An isoleucine on a helix lay at the heart of the site, with an alanine, a valine and a tyrosine nearby and a charged loop to one side. It belonged to the target, a response regulator transcription factor from Actinomycetes, and the binder was a nanobody.

Target sequence: MLAPSVTRRVIANFSHQDTAARPAPRLVGLTRREQEVLVLIAKGLSNAEIADHLVISLPTVKTHVSSLLSKLNARDRAQLVIVAYESGIAERGMPRA

Starting nanobody: EVQLVESGGGVVQPGGSLRLSCAASGSFSSIYAMAWYRQAPGKQRELVALITSGGKTSSADSVKGRFTISRVNAKDTVYLQMNSLRPEDTALYYCYMLEEPLPSGPDYWGQGTLVTVSS

Predicted starting complex, target first:
Amino acid sequence: MLAPSVTRRVIANFSHQDTAARPAPRLVGLTRREQEVLVLIAKGLSNAEIADHLVISLPTVKTHVSSLLSKLNARDRAQLVIVAYESGIAERGMPRA
Amino acid sequence: EVQLVESGGGVVQPGGSLRLSCAASGSFSSIYAMAWYRQAPGKQRELVALITSGGKTSSADSVKGRFTISRVNAKDTVYLQMNSLRPEDTALYYCYMLEEPLPSGPDYWGQGTLVTVSS
Repeated sequence: MLAPSVTRRVIANFSHQDTAARPAPRLVGLTRREQEVLVLIAKGLSNAEIADHLVISLPTVKTHVSSLLSKLNARDRAQLVIVAYESGIAERGMPRA
Repeated sequence: EVQLVESGGGVVQPGGSLRLSCAASGSFSSIYAMAWYRQAPGKQRELVALITSGGKTSSADSVKGRFTISRVNAKDTVYLQMNSLRPEDTALYYCYMLEEPLPSGPDYWGQGTLVTVSS
């Protein structure tokens, strides 16, 4: 009873020491607004500054931040900044200053 | 057990400078990032600056141009150079460290070092 899919899964688990991280897959499932908030977090804006920048309410920003923490499995704002840098979104999405 | 020991806090006049340091010690694998947070009386804790093991940095917009985070790769120590200090920078400053791997690696907090900017 040897299924190719079972064998492939076991081999992938043992050899899935992928040193070439895939930062982009971490962003899968983020809405466009959530991605915008993540970029601004990486730029160092506070929630109030983000609300002003995006012209939305502070409670709405807090909801987006909470969703980012949950979806990205991050425990704090520093980890959101790290995810933004590792995924590349902080550099690609940043406006020219 | 991992310990983060902050130092360099103190009382300084507006326009002055301070350099905070935070040394990580104990049993940990690899530091992914270190950061400084601060909390002023009556306010929520806020991220001030962060540096990754790869040398990327981020700073709160309110301190850009005045505060610089740095790290020497051979040391488990992070520094925060604070220039042009203002009374609103008065806060308890906490060191933060995130251990690899992301995102599940453990994180740690220091006890805090007090910075007071007053004339």

Every structure here was computed, and every change in binding reflects how a prediction rated the interface, with nothing measured. Residues are numbered sequentially along each chain, without an antibody numbering scheme.

At the start, the binder's Y32, A33, L50 and L102 surrounded that isoleucine, the target's I82. CDR2 rested against the target's Y85, while CDR3 reached its R75 and Q79.

## Step 1: L102F

Note on L102F: predicted binding went up. In CDR3, the leucine had packed against the target's I82, and phenylalanine extended that contact to Q79 and V83. The broader hydrophobic side chain probably covered more of the helix, outweighing contacts lost by the binder's A33 and P103. L102F was carried forward.

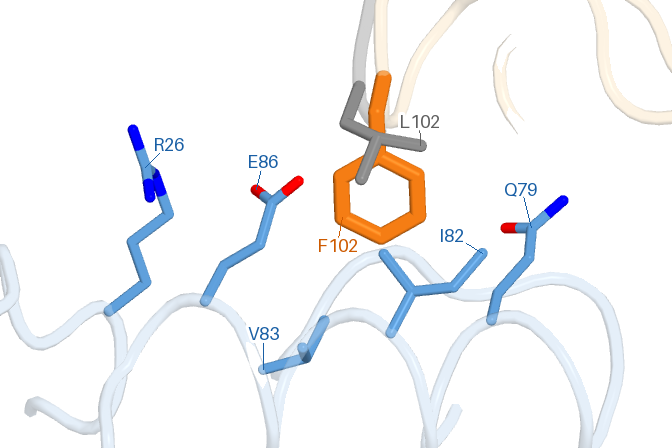
L102F near the target's Q79, I82 and V83, with the old side chain gray, the new one orange and target residues blue. Each close-up shows one of several predicted models, with close polar atoms joined by dashes; the text counts only contacts that most of the models share.

## Step 2: L50N, S58G and F102M

Together, L50N, S58G and F102M were likely a large setback. The binder's L50 and S58, both in CDR2, had touched the target's V81, I82 and Y85, while F102 covered Q79, I82 and V83. The variant had no reliable placement. Thinning several contacts at once may explain this, though no single mutation could be blamed.

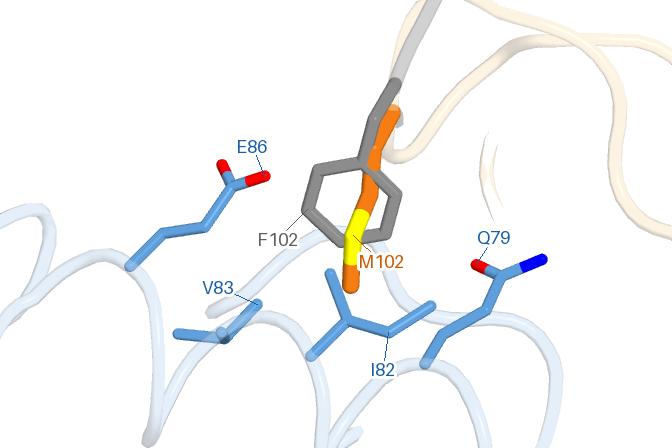
F102M laid onto the earlier pose, beside the target's Q79, I82 and V83.

## Step 3: L98S

The L98S variant was likely to bind much less avidly than the best design so far. This CDR3 leucine had packed against the target's Q79, and with serine the model could not settle on a complex. A small polar side chain probably left a gap where nonpolar bulk was needed.

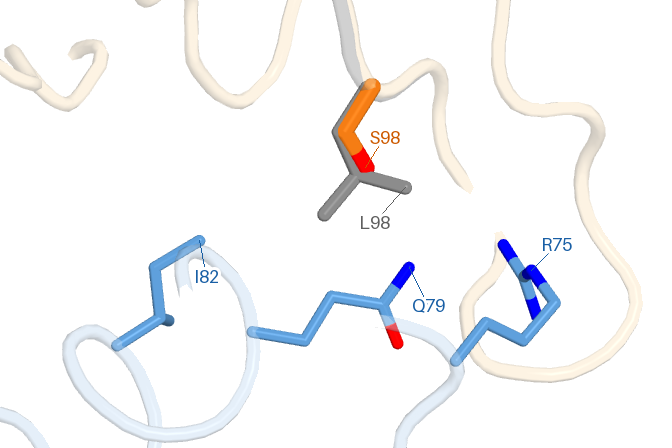
L98S laid onto the earlier pose, near the target's R75, Q79 and I82.

## Step 4: Y32M and S58W

With Y32M and S58W, the predicted association improved greatly. In CDR1, methionine gave up the tyrosine's hydrogen bond to the target's E86 and only grazed I82 and E86. In CDR2, serine had rested on the target's Y85, whereas tryptophan packed against A42, G44, V81 and Y85 and hydrogen-bonded to the backbone of I41 and A42.

A large ring with a hydrogen-bond donor suits such a mix of nonpolar surface and exposed backbone. The contacts pointed toward W58, but neither mutation was tested alone. Both were kept.

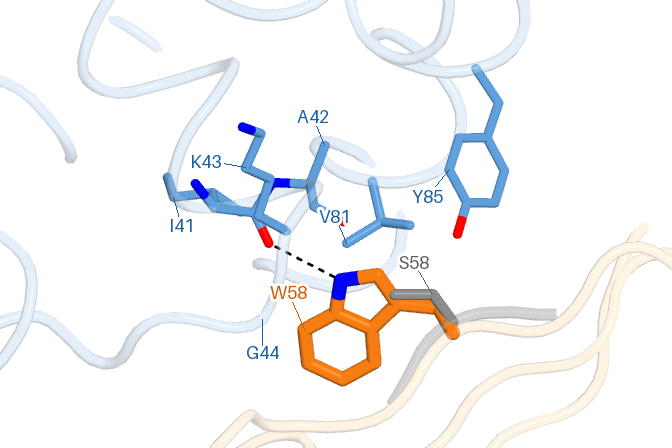
S58W among the target's I41, A42, G44, V81 and Y85.

## Step 5: P103Y

P103Y was worth a look, because it was predicted to impair binding severely. The CDR3 proline had made a backbone hydrogen bond to the target's R75, while tyrosine packed against N73 instead. Proline restricts the backbone, so it may have held the loop in a shape that offered this bond.

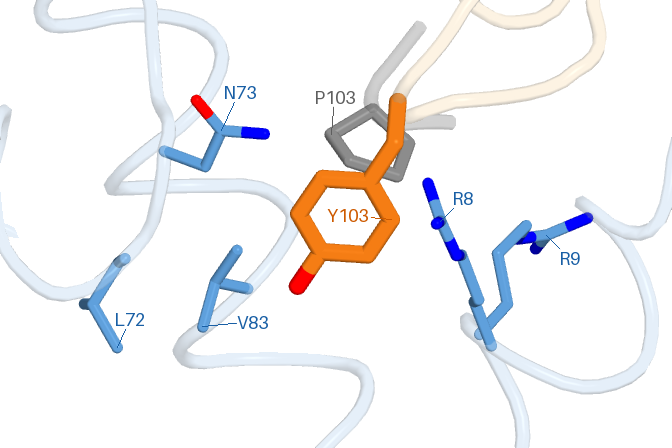
P103Y near the target's L72 and N73, with the old binder laid onto the new pose.

## Step 6: Y96K, L98F and P103V

Note on Y96K, L98F and P103V: predicted binding fell sharply. In CDR3, Y96 had hydrogen-bonded to the target's D76 and Q79 and packed against D76 and A78, and P103 had bonded to R75. Neither replacement kept a steady contact. The pose shifted, with F98 meeting the target's R77 and V81 instead of Q79, and the framework's Y37 and L47 lost contacts too. Any of the three could have contributed.

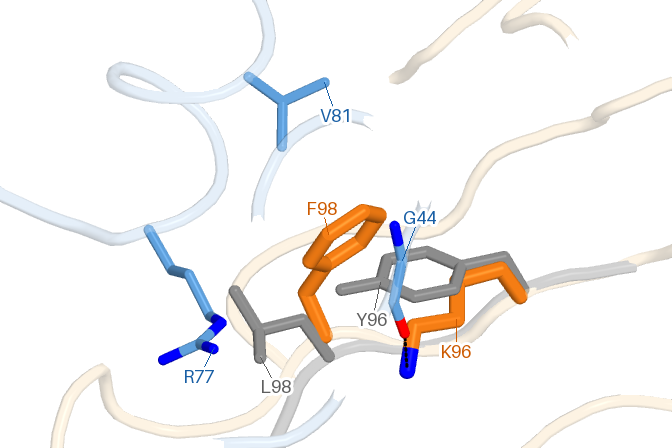
L98F and Y96K near the target's G44, R77 and V81, with the old binder laid onto the new pose.

## Step 7: L50S, S59H and F102Y

The combination of L50S, S59H and F102Y was likely a major step backward. The binder's L50 had covered the target's A78 and I82, S59 had brushed K43 and G44, and F102 had lain on Q79 and V83. No dependable complex emerged. Bringing hydroxyl groups to two largely nonpolar contacts was one plausible cause.

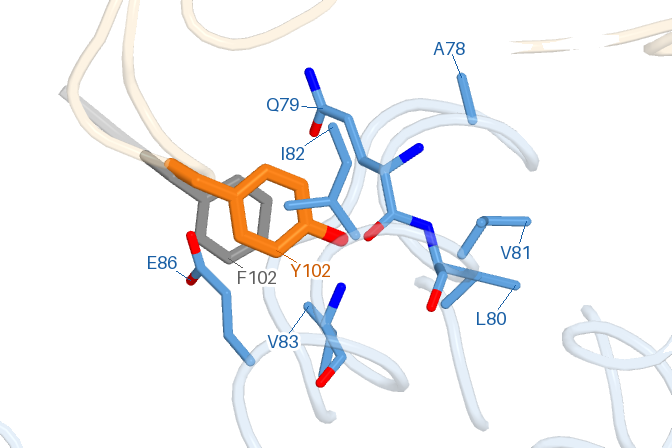
F102Y laid onto the earlier pose, beside the target's Q79, I82 and V83.

## Step 8: W58M, Y96M and S104F

The variant with W58M, Y96M and S104F was expected to bind far less avidly than the best design so far. Its position on the target was left uncertain. Methionine could reproduce neither W58's hydrogen bonds to the target's I41 and A42 nor Y96's to D76 and Q79. Those losses seemed the likelier cause, although phenylalanine also added bulk where the binder's S104 had just reached R75.

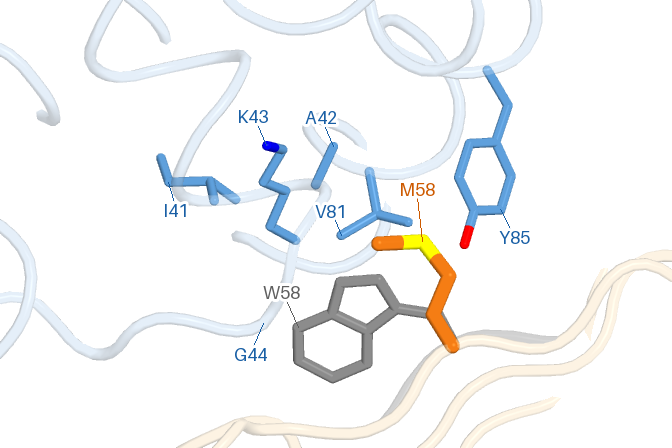
W58M laid onto the earlier pose, among the target's I41, A42, V81 and Y85.

## Step 9: F102I

With F102I, the predicted association deteriorated. Phenylalanine had packed against the target's Q79 and V83, and isoleucine touched Q79 and I82. Both are hydrophobic, so the difference probably lay in shape, though the contacts did not fully explain it.

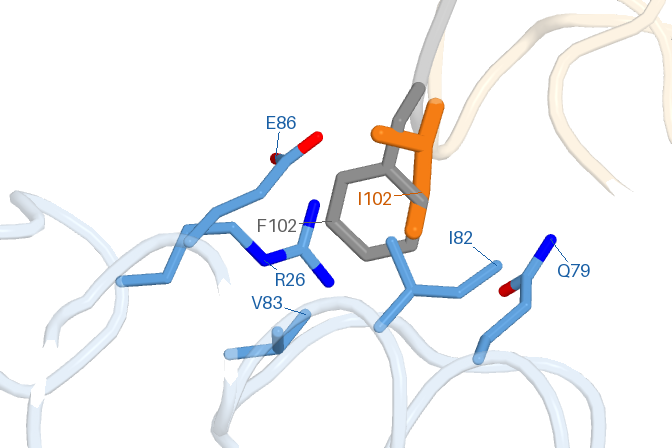
F102I beside the target's Q79, I82 and V83.

## Step 10: L98M and D107E

L98M with D107E was worth a look, because the pair hardly moved predicted binding. In CDR3, methionine kept the contact with the target's Q79 and added I82. Glutamate retained the salt bridge to R75 and packed against it, but still placed a negative charge near the target's D76. The binder's F102 and P103 gained contacts while Y37 and L47 lost some, perhaps cancelling out. Neither mutation was kept at this step.

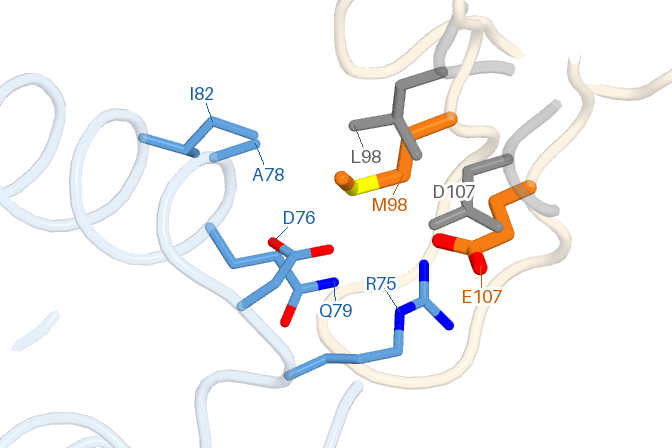
L98M and D107E near the target's R75, D76, Q79 and I82.

## Step 11: L98M, F102V and D107T

Note on L98M, F102V and D107T: predicted binding rose. The binder's M98 now spanned the target's A78, Q79 and I82. V102 packed against Q79 and I82 and made a backbone hydrogen bond to R26. T107 made only glancing contact, giving up the salt bridge to R75 but also removing the like charge near D76. The binder's P103 gained a backbone bond to Q79, and T57 lost one to Y85.

Since L98M had also appeared in the neutral step 10, the gain seemed to depend on its companions, perhaps through a closer fit of CDR3. All three were carried forward.

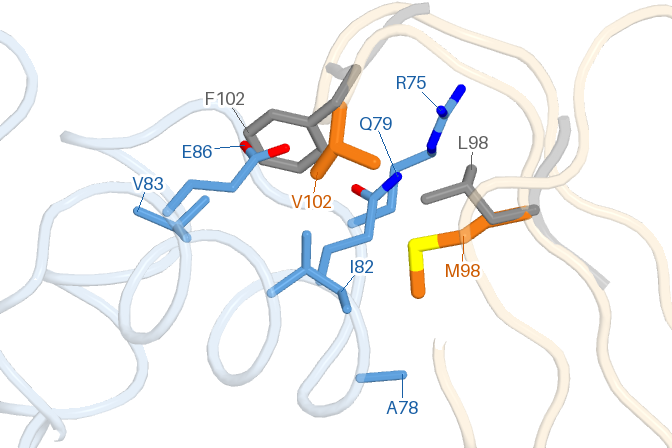
F102V and L98M near the target's A78, Q79 and I82.

## Step 12: P103L

P103L was likely a setback. The proline had packed against the target's N73 and made backbone hydrogen bonds to R75 and Q79. With leucine, the binder adopted another pose, in which this residue met the target's N47, V65 and S66. As in step 5, the loop appeared to rely on proline's shape.

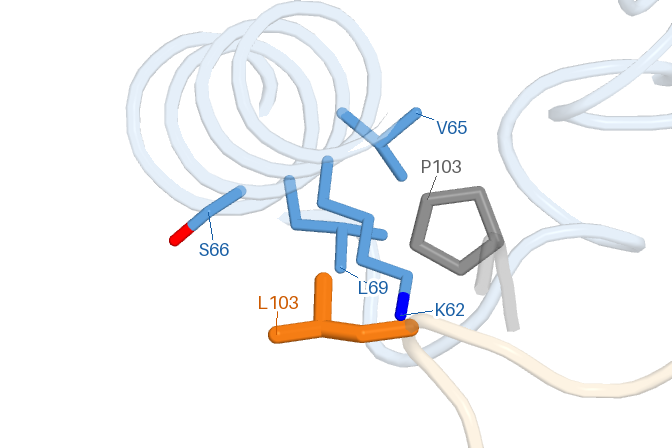
P103L near the target's V65 and S66, with the old binder laid onto the new pose.

## Step 13: L50Y and M98Y

The variant with L50Y and M98Y was likely to bind much less avidly than the best design so far. The binder's L50 and M98 had both packed against the target's A78 and I82, with M98 also reaching Q79. The model found no convincing arrangement, perhaps because two rigid rings crowded this shared space.

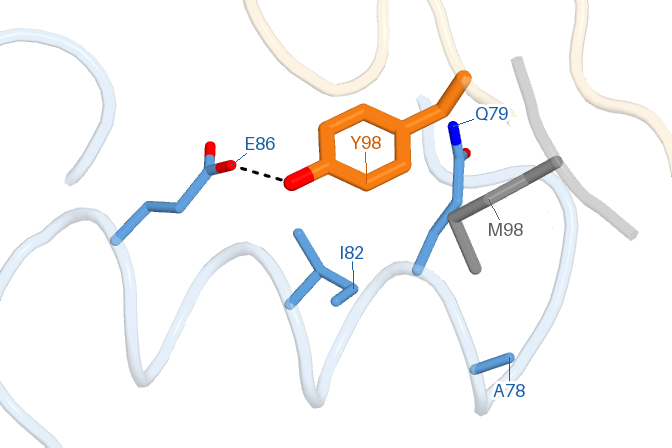
M98Y beside the target's A78, Q79 and I82.

## Step 14: K56F and T107F

With K56F and T107F, the modelled association weakened greatly. In CDR2, K56 had lain against the target's Y85, while T107 in CDR3 had skimmed R75 and Q79. The binder took a different pose, with F56 on the target's I82 and F107 on S46 and R77. One or both rings may have fitted poorly in the original arrangement.

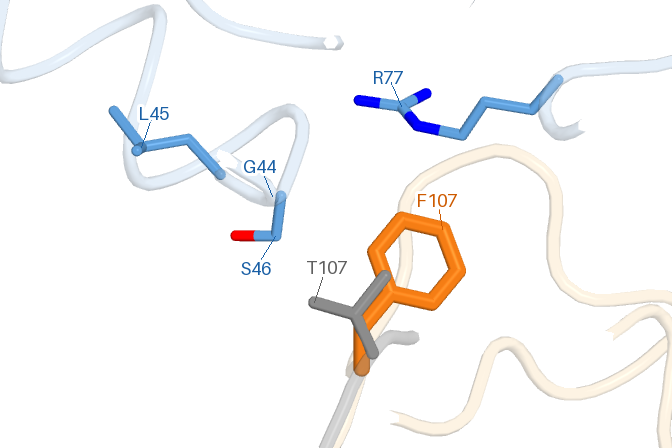
T107F near the target's S46 and R77, with the old binder laid onto the new pose.

## Step 15: T57I and Y96F

T57I with Y96F was worth a look, because the pair was predicted to harm binding badly. The binder's T57 had scarcely touched the target's Y85, and isoleucine found no stable partner. Y96 had hydrogen-bonded to D76 and packed against D76 and A78, but phenylalanine ended up on G44 in a different pose. The missing hydroxyl was a natural suspect, though T57I could not be excluded.

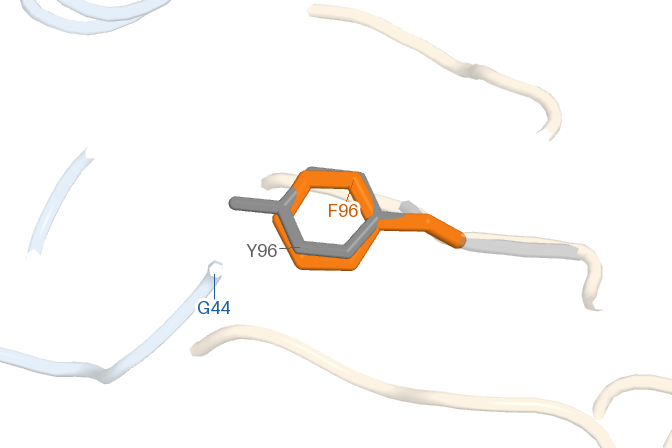
Y96F near the target's G44, with the old binder laid onto the new pose.

## Step 16: A33S, Y96W and S104W

Note on A33S, Y96W and S104W: predicted binding dropped steeply. In CDR1, A33 had packed against the target's I82, whereas serine only brushed A78. The binder sat differently, with W96 grazing the target's G44 instead of bonding to D76, and W104 lying on K62 rather than near R75. Losing Y96 again accompanied a large decline, again alongside other mutations.

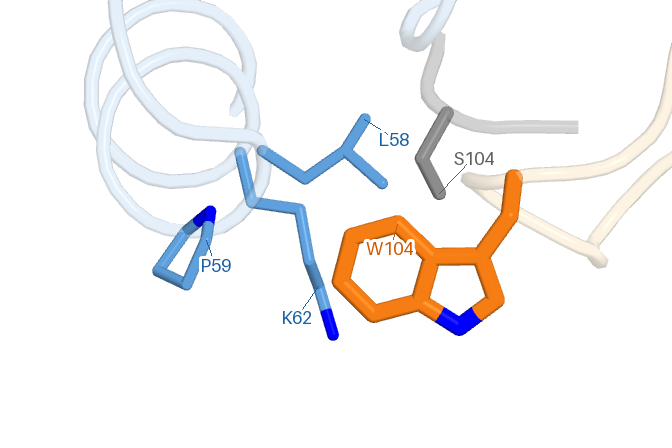
S104W near the target's L58, P59 and K62, with the old binder laid onto the new pose.

## Step 17: L50V and V102Y

L50V with V102Y was likely a setback. The binder's L50 had packed against the target's A78 and I82, but the shorter valine barely reached A78 and V81. Y102 packed against Q79 and V83 and bonded to the backbone of L72, giving up I82 and the bond to R26. As the pose shifted, the binder's T57 regained its bond to Y85, but T52 lost contact with Y85 and M98 with A78 and I82. Poorer coverage of I82 probably outweighed the new bonds.

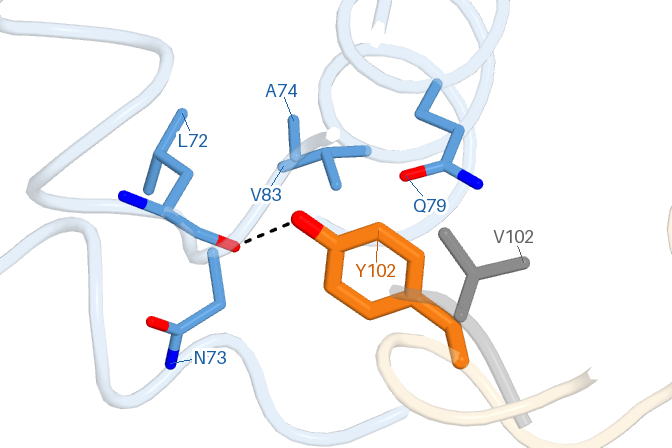
V102Y near the target's L72, Q79 and V83, with the old binder laid onto the new pose.

## The resulting design

The best design overall came from step 11 and differed from the start by Y32M, S58W, L98M, L102V and D107T. It was predicted to bind far better than the starting nanobody, with a confidently modelled interface.

Final nanobody: EVQLVESGGGVVQPGGSLRLSCAASGSFSSIMAMAWYRQAPGKQRELVALITSGGKTWSADSVKGRFTISRVNAKDTVYLQMNSLRPEDTALYYCYMMEEPVPSGPTYWGQGTLVTVSS

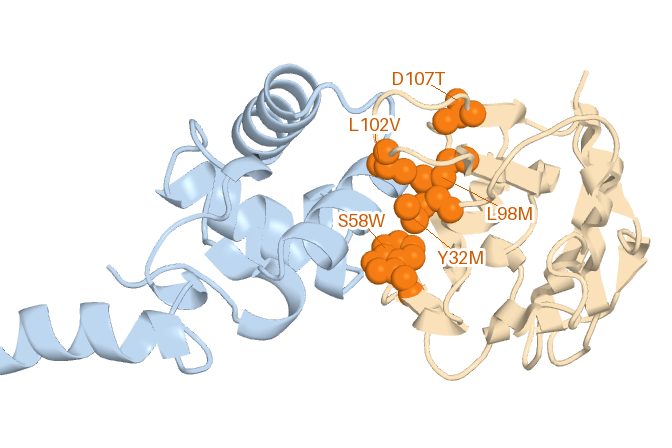
The final complex, with the target pale blue, the binder pale orange and side chains that differ from the start as orange spheres.

## What this target wanted

The predictions favored nonpolar coverage of the target's A78, Q79 and I82, supplied chiefly by leucine at binder position 50, methionine or leucine at 98 and a hydrophobic residue at 102. The choice at 102 seemed to depend on context: phenylalanine beat leucine and isoleucine, yet valine served alongside M98 and T107.

Around that core, they favored tryptophan at binder position 58, between the target's A42 and Y85, and tyrosine at 96, bonded to D76, although neither was tested in isolation. Proline at 103 supported backbone bonds to the target's R75 and Q79. The side-chain bond to E86 and the salt bridge to R75 were dispensable in the combinations kept.

The clearest things to avoid were serine at binder position 98 and replacing P103. With less certainty, the predictions also argued against replacing L50, W58 or Y96, and against aromatic rings at 98, 104 or 107.